# Tuning an antibody Fv against a bacterial DUF4258 protein

The target, a bacterial DUF4258 domain-containing protein: MKWAVIFHPHAQMRMRERGAEEDEVRATIEQGEQFPATYGRTGFRRNFSFGRHRRGSFYETKQVEAYAEPQGEDWLVVTVVTRFF

The starting Fv: VH: DVQLQESGPSLVKPSQTLSLTCSVTGDSVSSGDWSWIRKFPGNRLEYMGYVFDDGTTNYNPSLKSRISITRDTSKNQYYLDLNSVTTEDTATYYCANFFLDYWGQGTLVTVSA VL: DIVLTQSPATLSVTPGNSVSLSCRASQSVERFLHWYQQKSHESPRLLIKAASTLVSGIPSRFSGSGSGTDFTLSINSVETEDFGMYFCQQDYSLPYTFGGGTKLEIK

Predicted starting complex, target first:
Amino acid sequence: MKWAVIFHPHAQMRMRERGAEEDEVRATIEQGEQFPATYGRTGFRRNFSFGRHRRGSFYETKQVEAYAEPQGEDWLVVTVVTRFF
Amino acid sequence: DVQLQESGPSLVKPSQTLSLTCSVTGDSVSSGDWSWIRKFPGNRLEYMGYVFDDGTTNYNPSLKSRISITRDTSKNQYYLDLNSVTTEDTATYYCANFFLDYWGQGTLVTVSA
Amino acid sequence: DIVLTQSPATLSVTPGNSVSLSCRASQSVERFLHWYQQKSHESPRLLIKAASTLVSGIPSRFSGSGSGTDFTLSINSVETEDFGMYFCQQDYSLPYTFGGGTKLEIK
Repeated sequence: MKWAVIFHPHAQMRMRERGAEEDEVRATIEQGEQFPATYGRTGFRRNFSFGRHRRGSFYETKQVEAYAEPQGEDWLVVTVVTRFF
Repeated sequence: DVQLQESGPSLVKPSQTLSLTCSVTGDSVSSGDWSWIRKFPGNRLEYMGYVFDDGTTNYNPSLKSRISITRDTSKNQYYLDLNSVTTEDTATYYCANFFLDYWGQGTLVTVSA
Repeated sequence: DIVLTQSPATLSVTPGNSVSLSCRASQSVERFLHWYQQKSHESPRLLIKAASTLVSGIPSRFSGSGSGTDFTLSINSVETEDFGMYFCQQDYSLPYTFGGGTKLEIK
């Protein structure tokens, strides 16, 4: 059985602000490093090739972190962090 | 083990600025998203606004011209300033994380001449 | 603003009986409706998140249901420690709002 990734409206807002795409967040949860996070949540982290300019600076790599909690068999993403380097 | 604690004056005069501090332990203010909420006499709760980890804010439109939420990440604190208070701002004020699953104990602020 | 209307305003119950508390939203909040308990001189305590997810450490006699505009908090076999105020809260749309509360009291 395949679980789904569901986005809290807050997470969608943070994704727009931080430049994270839905496909990247899904890949981070499906294929990324899992780690425990605060508030009883689970963290997921994955690096992506970027090779573009963002806000005037060039970056080779985008790292996406997603913080989620279980919702039945699914993951509810509550927030997202990105890093560029 | 995240804990939040409000501090500040319990009495403020009308037209003054109400200033409160939330001290956070067990998490970093710089990496979290944080809220202020108040509870009026008569059990009405009002969400006042938030500050995000990048410093961006959003305020309840009913308070937009009077409210400011700021942070001092070196002290691991965030703050509420509410300008030009009236007796209608008398309430118990709570700090909380953004998703409102961790709350401070609350502090009663009375606005009285 | 999304208005959350809770009913009844007061609910009197004999311990051991079951109750349901209603929260109705003025427009859909999907499932982003949360339930809190607040006892005298305490901070609100999250019971149910996202309509139906029981928070870790909350007794299983609490449950939530609903989506869209109509939500219910159920307490099976009420215990004396359950008396107090109950609030619903939505975080679907800014500004986030709370219901007016239901007081659960001993009959």

The site includes helical residues Pro9, His10, Met13, Arg14 and Arg18, strand residues Phe7, Arg41, Glu69, Gln71, Leu76 and Val78, and loop residues His8 and Tyr39. Antibody residues carry a VH or VL label, and unlabelled ones belong to the target. Numbering runs sequentially along each chain rather than following an antibody scheme.

All structures and binding changes here are computed, not measured. Each variant is made from the best design so far, the parent sequence, and compared with it.

## 1. VH F98N/F99G

With VH F98N/F99G, predicted affinity drops. In the parent's CDR-H3, both phenylalanines pack against His10, and VH Phe99 also reaches Val78. The variant cannot be placed reliably on the target. Stripping out two rings probably removes important nonpolar surface, though the mutations can't be judged separately.

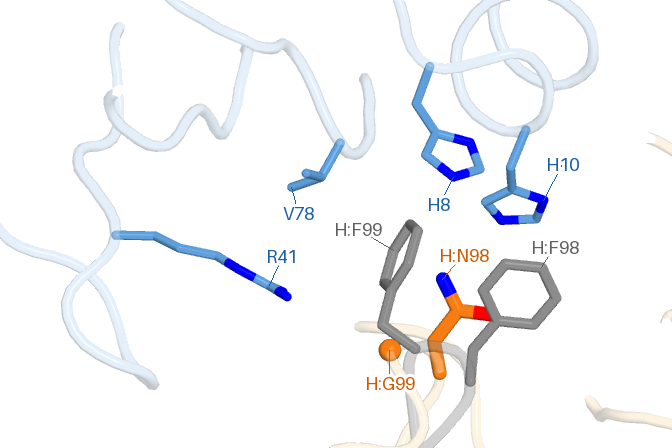
VH F98N/F99G near target His8, His10, Arg41 and Val78, with old side chains gray, new ones orange and target residues blue. Only one of the repeated predictions is pictured each time, with dashes for its possible hydrogen bonds; some don't hold up in repeat predictions, and the text doesn't count them.

## 2. VH T56E/D101Q

VH T56E/D101Q is predicted to rank below the parent sequence. VH Thr56 only grazes Arg14, whereas VH Asp101 forms a salt bridge with Arg41. No dependable pose emerges for the variant. Neutral glutamine cannot replace that charge pair, but the new glutamate could also contribute.

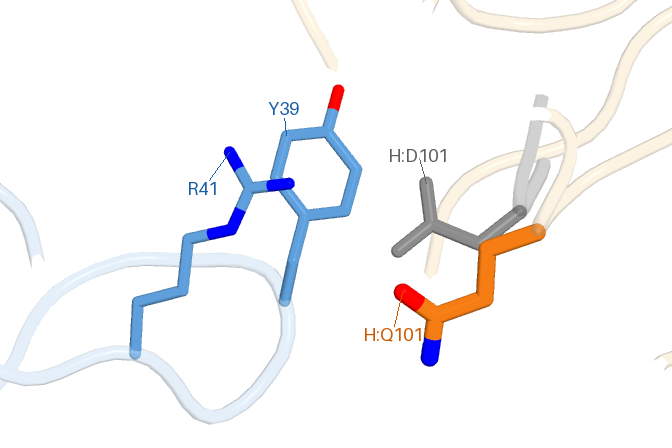
VH D101Q with target Tyr39 and Arg41.

## 3. VH D101M

The modelled hold of VH D101M on the target is looser than the parent's, and its binding position is uncertain. This time position 101 changes alone. Methionine offers Arg41 no countercharge, which suggests that the acid matters.

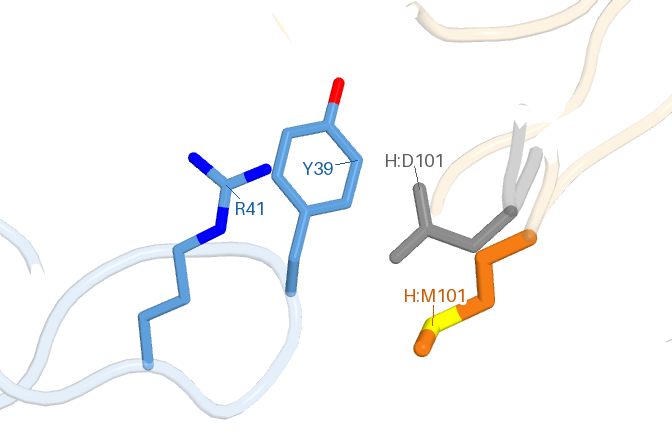
VH D101M beside target Tyr39 and Arg41.

## 4. VH F52S

Computationally, VH F52S binds better than the parent sequence. VH Phe52, in CDR-H2, lies against His10, Met13 and Arg14, while serine just brushes Arg14. That arginine also changes partners, losing its salt bridge to VH Asp53 and gaining one to VH Asp33.

So giving up contact can help. My reading is that the ring obstructs a better charge pairing. This variant becomes the parent.

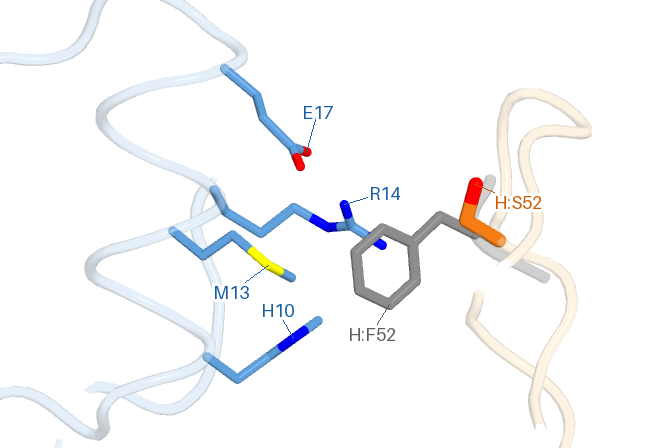
VH F52S with target His10, Met13, Arg14 and Glu17.

## 5. VH F99L/Y102F

VH F99L/Y102F weakens the predicted association. VH Phe99 now packs on His8, His10 and Val78, and leucine keeps only Val78. VH Phe102 still rests on Tyr39 as the tyrosine did, and VH Ser52 gains a hydrogen bond to Arg14. The lost histidine packing looks the likelier cause, but this pair doesn't establish it.

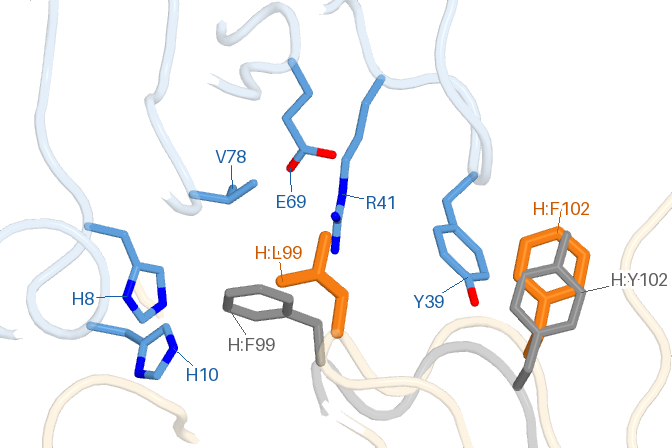
VH F99L/Y102F among target His8, His10, Tyr39, Arg41, Glu69 and Val78.

## 6. VH Y102W

Predicted binding of VH Y102W is about the same as the parent's. Both rings pack against Tyr39, and the larger indole finds no new partner. The parent keeps its tyrosine.

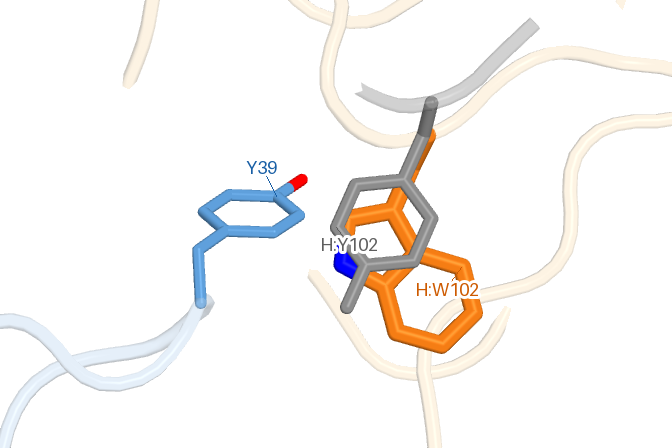
VH Y102W next to target Tyr39.

## 7. VH F99L

For VH F99L alone, predicted affinity falls. Leucine contacts His8, Arg41 and Val78 but lets go of His10, and VL Phe32 loses Leu76. New contacts from VH Asp27 to Thr38 and from VH Ser52 to Arg14 don't make up the difference. Being hydrophobic seems insufficient here, perhaps because a flat ring fits the histidines better than a branched chain.

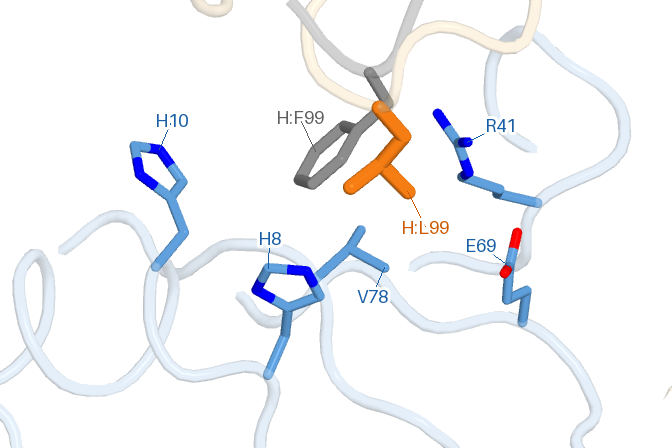
VH F99L with target His8, His10, Arg41, Glu69 and Val78.

## 8. VH D101V

The prediction puts VH D101V far below the parent sequence. Valine cannot form the aspartate's salt bridge to Arg41, and the complex has no trustworthy pose. As with methionine, a nonpolar side chain appears to be a poor partner for this positive charge.

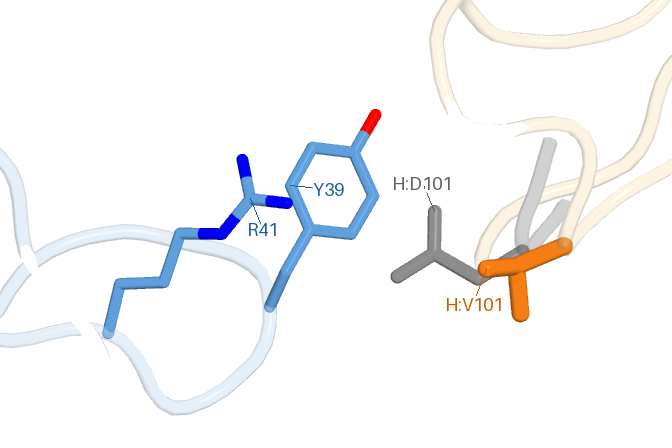
VH D101V near target Tyr39 and Arg41.

## 9. VL A50Q

VL A50Q has a firmer predicted grip than the parent. VL Ala50, in CDR-L2, hardly reaches Gln71, while the longer glutamine packs against Leu76. Polar side chains have carbon stems that can cover hydrophobic surface, and that extra reach plausibly explains the gain. The mutation joins VH F52S in the parent sequence.

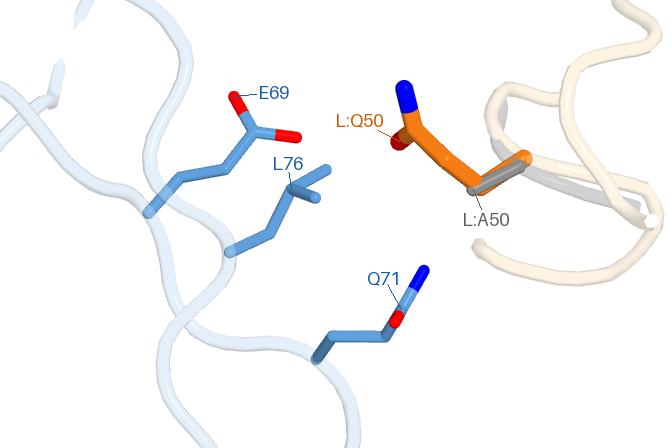
VL A50Q with target Glu69, Gln71 and Leu76.

## 10. VH D53W

In the model, VH D53W binds less favorably than the parent. It trades a salt bridge with Arg18 for packing on Arg18 and Val81. Elsewhere, VH Ser52 hydrogen-bonds to Arg14, VL Arg31 meets Ile6 and VL Lys49 packs on Glu69. Despite those additions, Arg18 seems better served by an opposite charge than by a large ring.

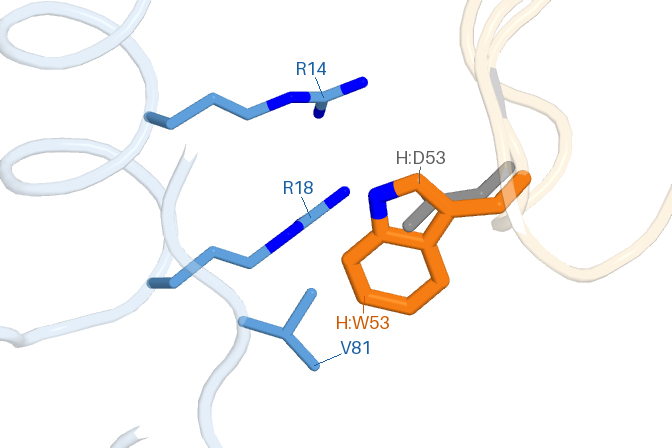
VH D53W with target Arg14, Arg18 and Val81.

## 11. VH S52D/D101F

VH S52D/D101F is predicted to loosen the interaction. Where serine made only light contact, VH Asp52 packs on Arg14 and forms a salt bridge with it, but also sits near the negative Glu17. VH Asp101 only skims Tyr39 and Arg41 in this parent, and phenylalanine skims just Tyr39. Repulsion from Glu17, loss of the acid near Arg41, or both could be responsible.

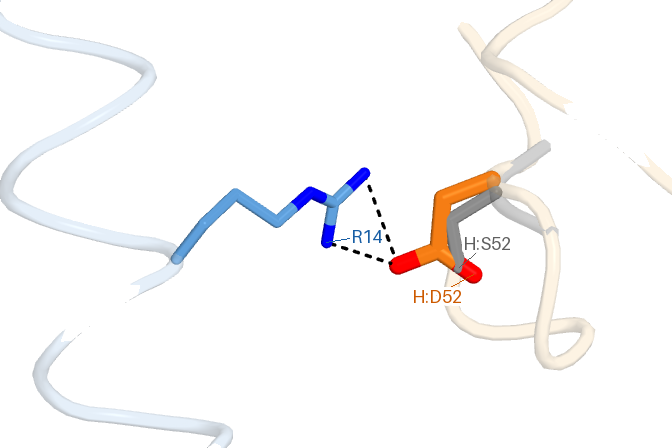
VH S52D beside target Arg14.

## 12. VH D33Y

VH D33Y underperforms the parent in predicted binding. VH Asp33, in CDR-H1, hydrogen-bonds to His10 and pairs with the charge of Arg14. Tyrosine packs against both and hydrogen-bonds to Arg14, whose salt bridge returns to VH Asp53. The compact acid probably wins because it satisfies the histidine and the arginine together.

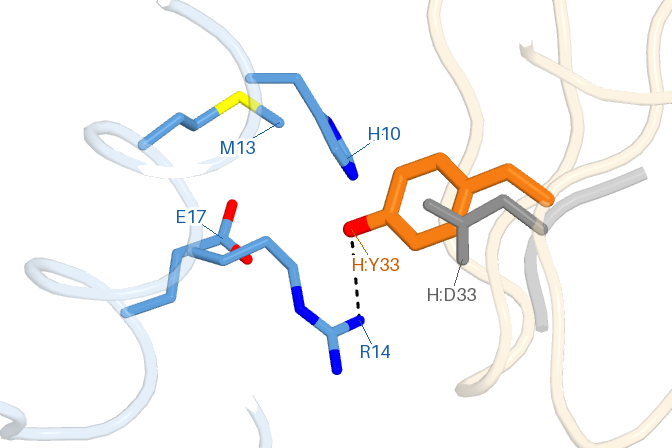
VH D33Y with target His10, Met13, Arg14 and Glu17.

## 13. VH F99D

Predicted affinity declines with VH F99D. In this parent the ring lies against His8, Arg41 and Val78, and aspartate exchanges all of that for a salt bridge to Arg41. A new charge pair apparently can't pay for the lost packing, so an arginine nearby is not reason enough to add an acid.

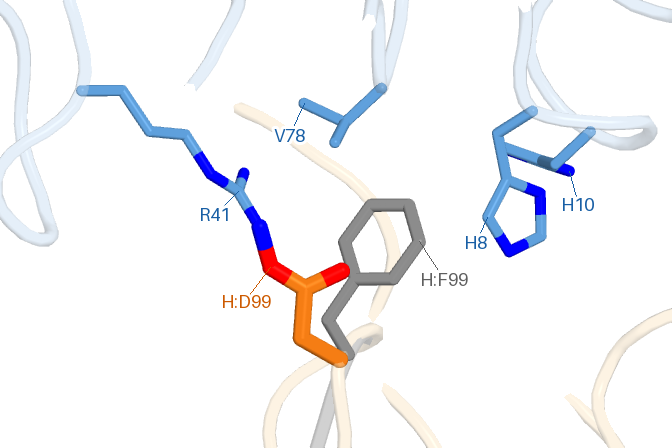
VH F99D among target His8, His10, Arg41 and Val78.

## 14. VH G32S/D101E

VH G32S/D101E is predicted to rank above the parent sequence. VH Ser32 lightly touches Tyr39, where glycine had no steady contact. VH Glu101 turns the aspartate's marginal contact with Arg41 into a salt bridge, although it also approaches the like-charged Glu69. VH Ser52 gains a hydrogen bond to Arg14.

Glutamate's extra methylene is an appealing explanation, but neither mutation is tested alone. Both go into the parent.

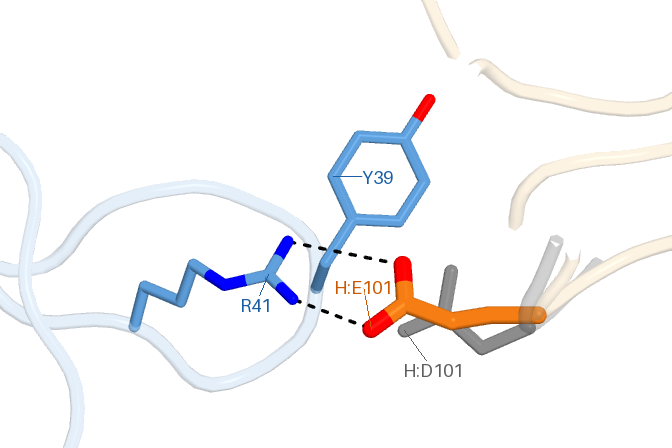
VH D101E with target Tyr39 and Arg41.

## 15. VH F99L

On the updated parent, the modelled hold of VH F99L is far looser. Phenylalanine spans His8, His10 and Val78, while leucine retains only Val78. The improvements elsewhere evidently don't make this ring dispensable.

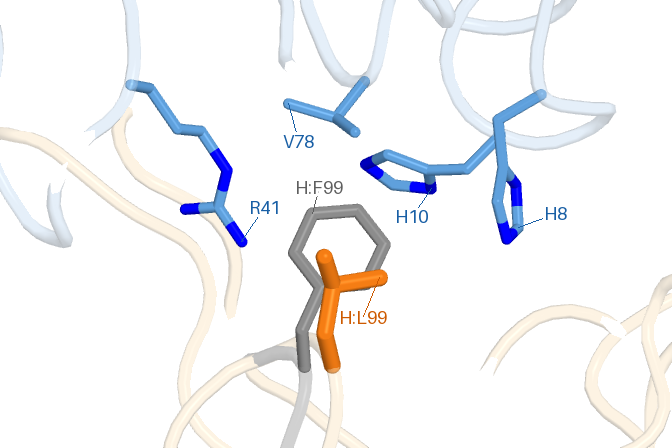
VH F99L near target His8, His10, Arg41 and Val78.

## 16. VH N97I/VL Y92F

Computed binding for VH N97I/VL Y92F is comparable to the parent's. VH Ile97 packs on Tyr39 as asparagine did, and VL Phe92 preserves the ring contact with Pro9. VH Asp27 adds packing on Tyr39, and VL Lys49 no longer sits close to the like-charged Arg41, with no clear net benefit. Neither mutation is kept.

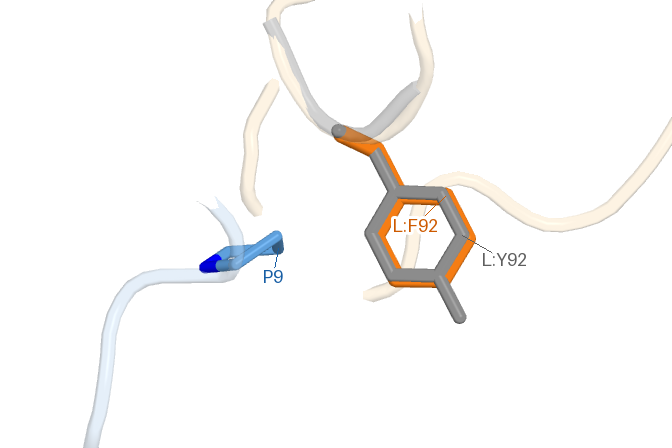
VL Y92F against target Pro9.

## The resulting design

The best design comes from variant 14 and carries VH G32S/F52S/D101E plus VL A50Q. It is predicted to bind far better than the starting Fv, and its interface is modelled with confidence.

Its sequence: VH: DVQLQESGPSLVKPSQTLSLTCSVTGDSVSSSDWSWIRKFPGNRLEYMGYVSDDGTTNYNPSLKSRISITRDTSKNQYYLDLNSVTTEDTATYYCANFFLEYWGQGTLVTVSA VL: DIVLTQSPATLSVTPGNSVSLSCRASQSVERFLHWYQQKSHESPRLLIKQASTLVSGIPSRFSGSGSGTDFTLSINSVETEDFGMYFCQQDYSLPYTFGGGTKLEIK

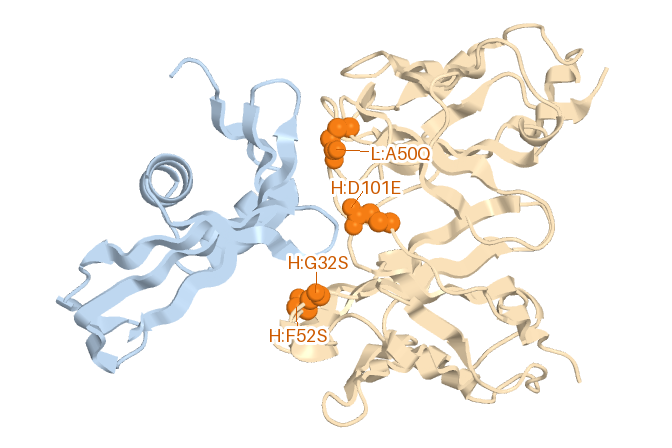
The whole final complex, with the target pale blue, the Fv pale orange and side chains that differ from the start as orange spheres.

## What this target wants

The predictions favor an aromatic core with well-placed acids around it. Keep phenylalanine at VH 99, against His8, His10 and Val78. The modelled core also has VH Phe98 on His10, VL Phe32 on His8, Pro9 and Leu76, and VL Asp91 hydrogen-bonded to His8, though none of these is tested alone.

For the arginines, the favored partners are VH Asp33 at Arg14, VH Asp53 at Arg18 and an acid at VH 101 for Arg41, glutamate in the best design. A small serine suits VH 52, while VL 50 benefits from glutamine's reach to Leu76. The contacts with Tyr39 and Pro9 look more forgiving, accepting tryptophan at VH 102 and the paired changes at VH 97 and VL 92.

Avoid leucine or aspartate at VH 99, phenylalanine at VH 52, and uncharged replacements for the acids facing arginines. Extra packing doesn't rescue predicted binding when it costs one of those acids, and neither does a salt bridge that costs the central ring.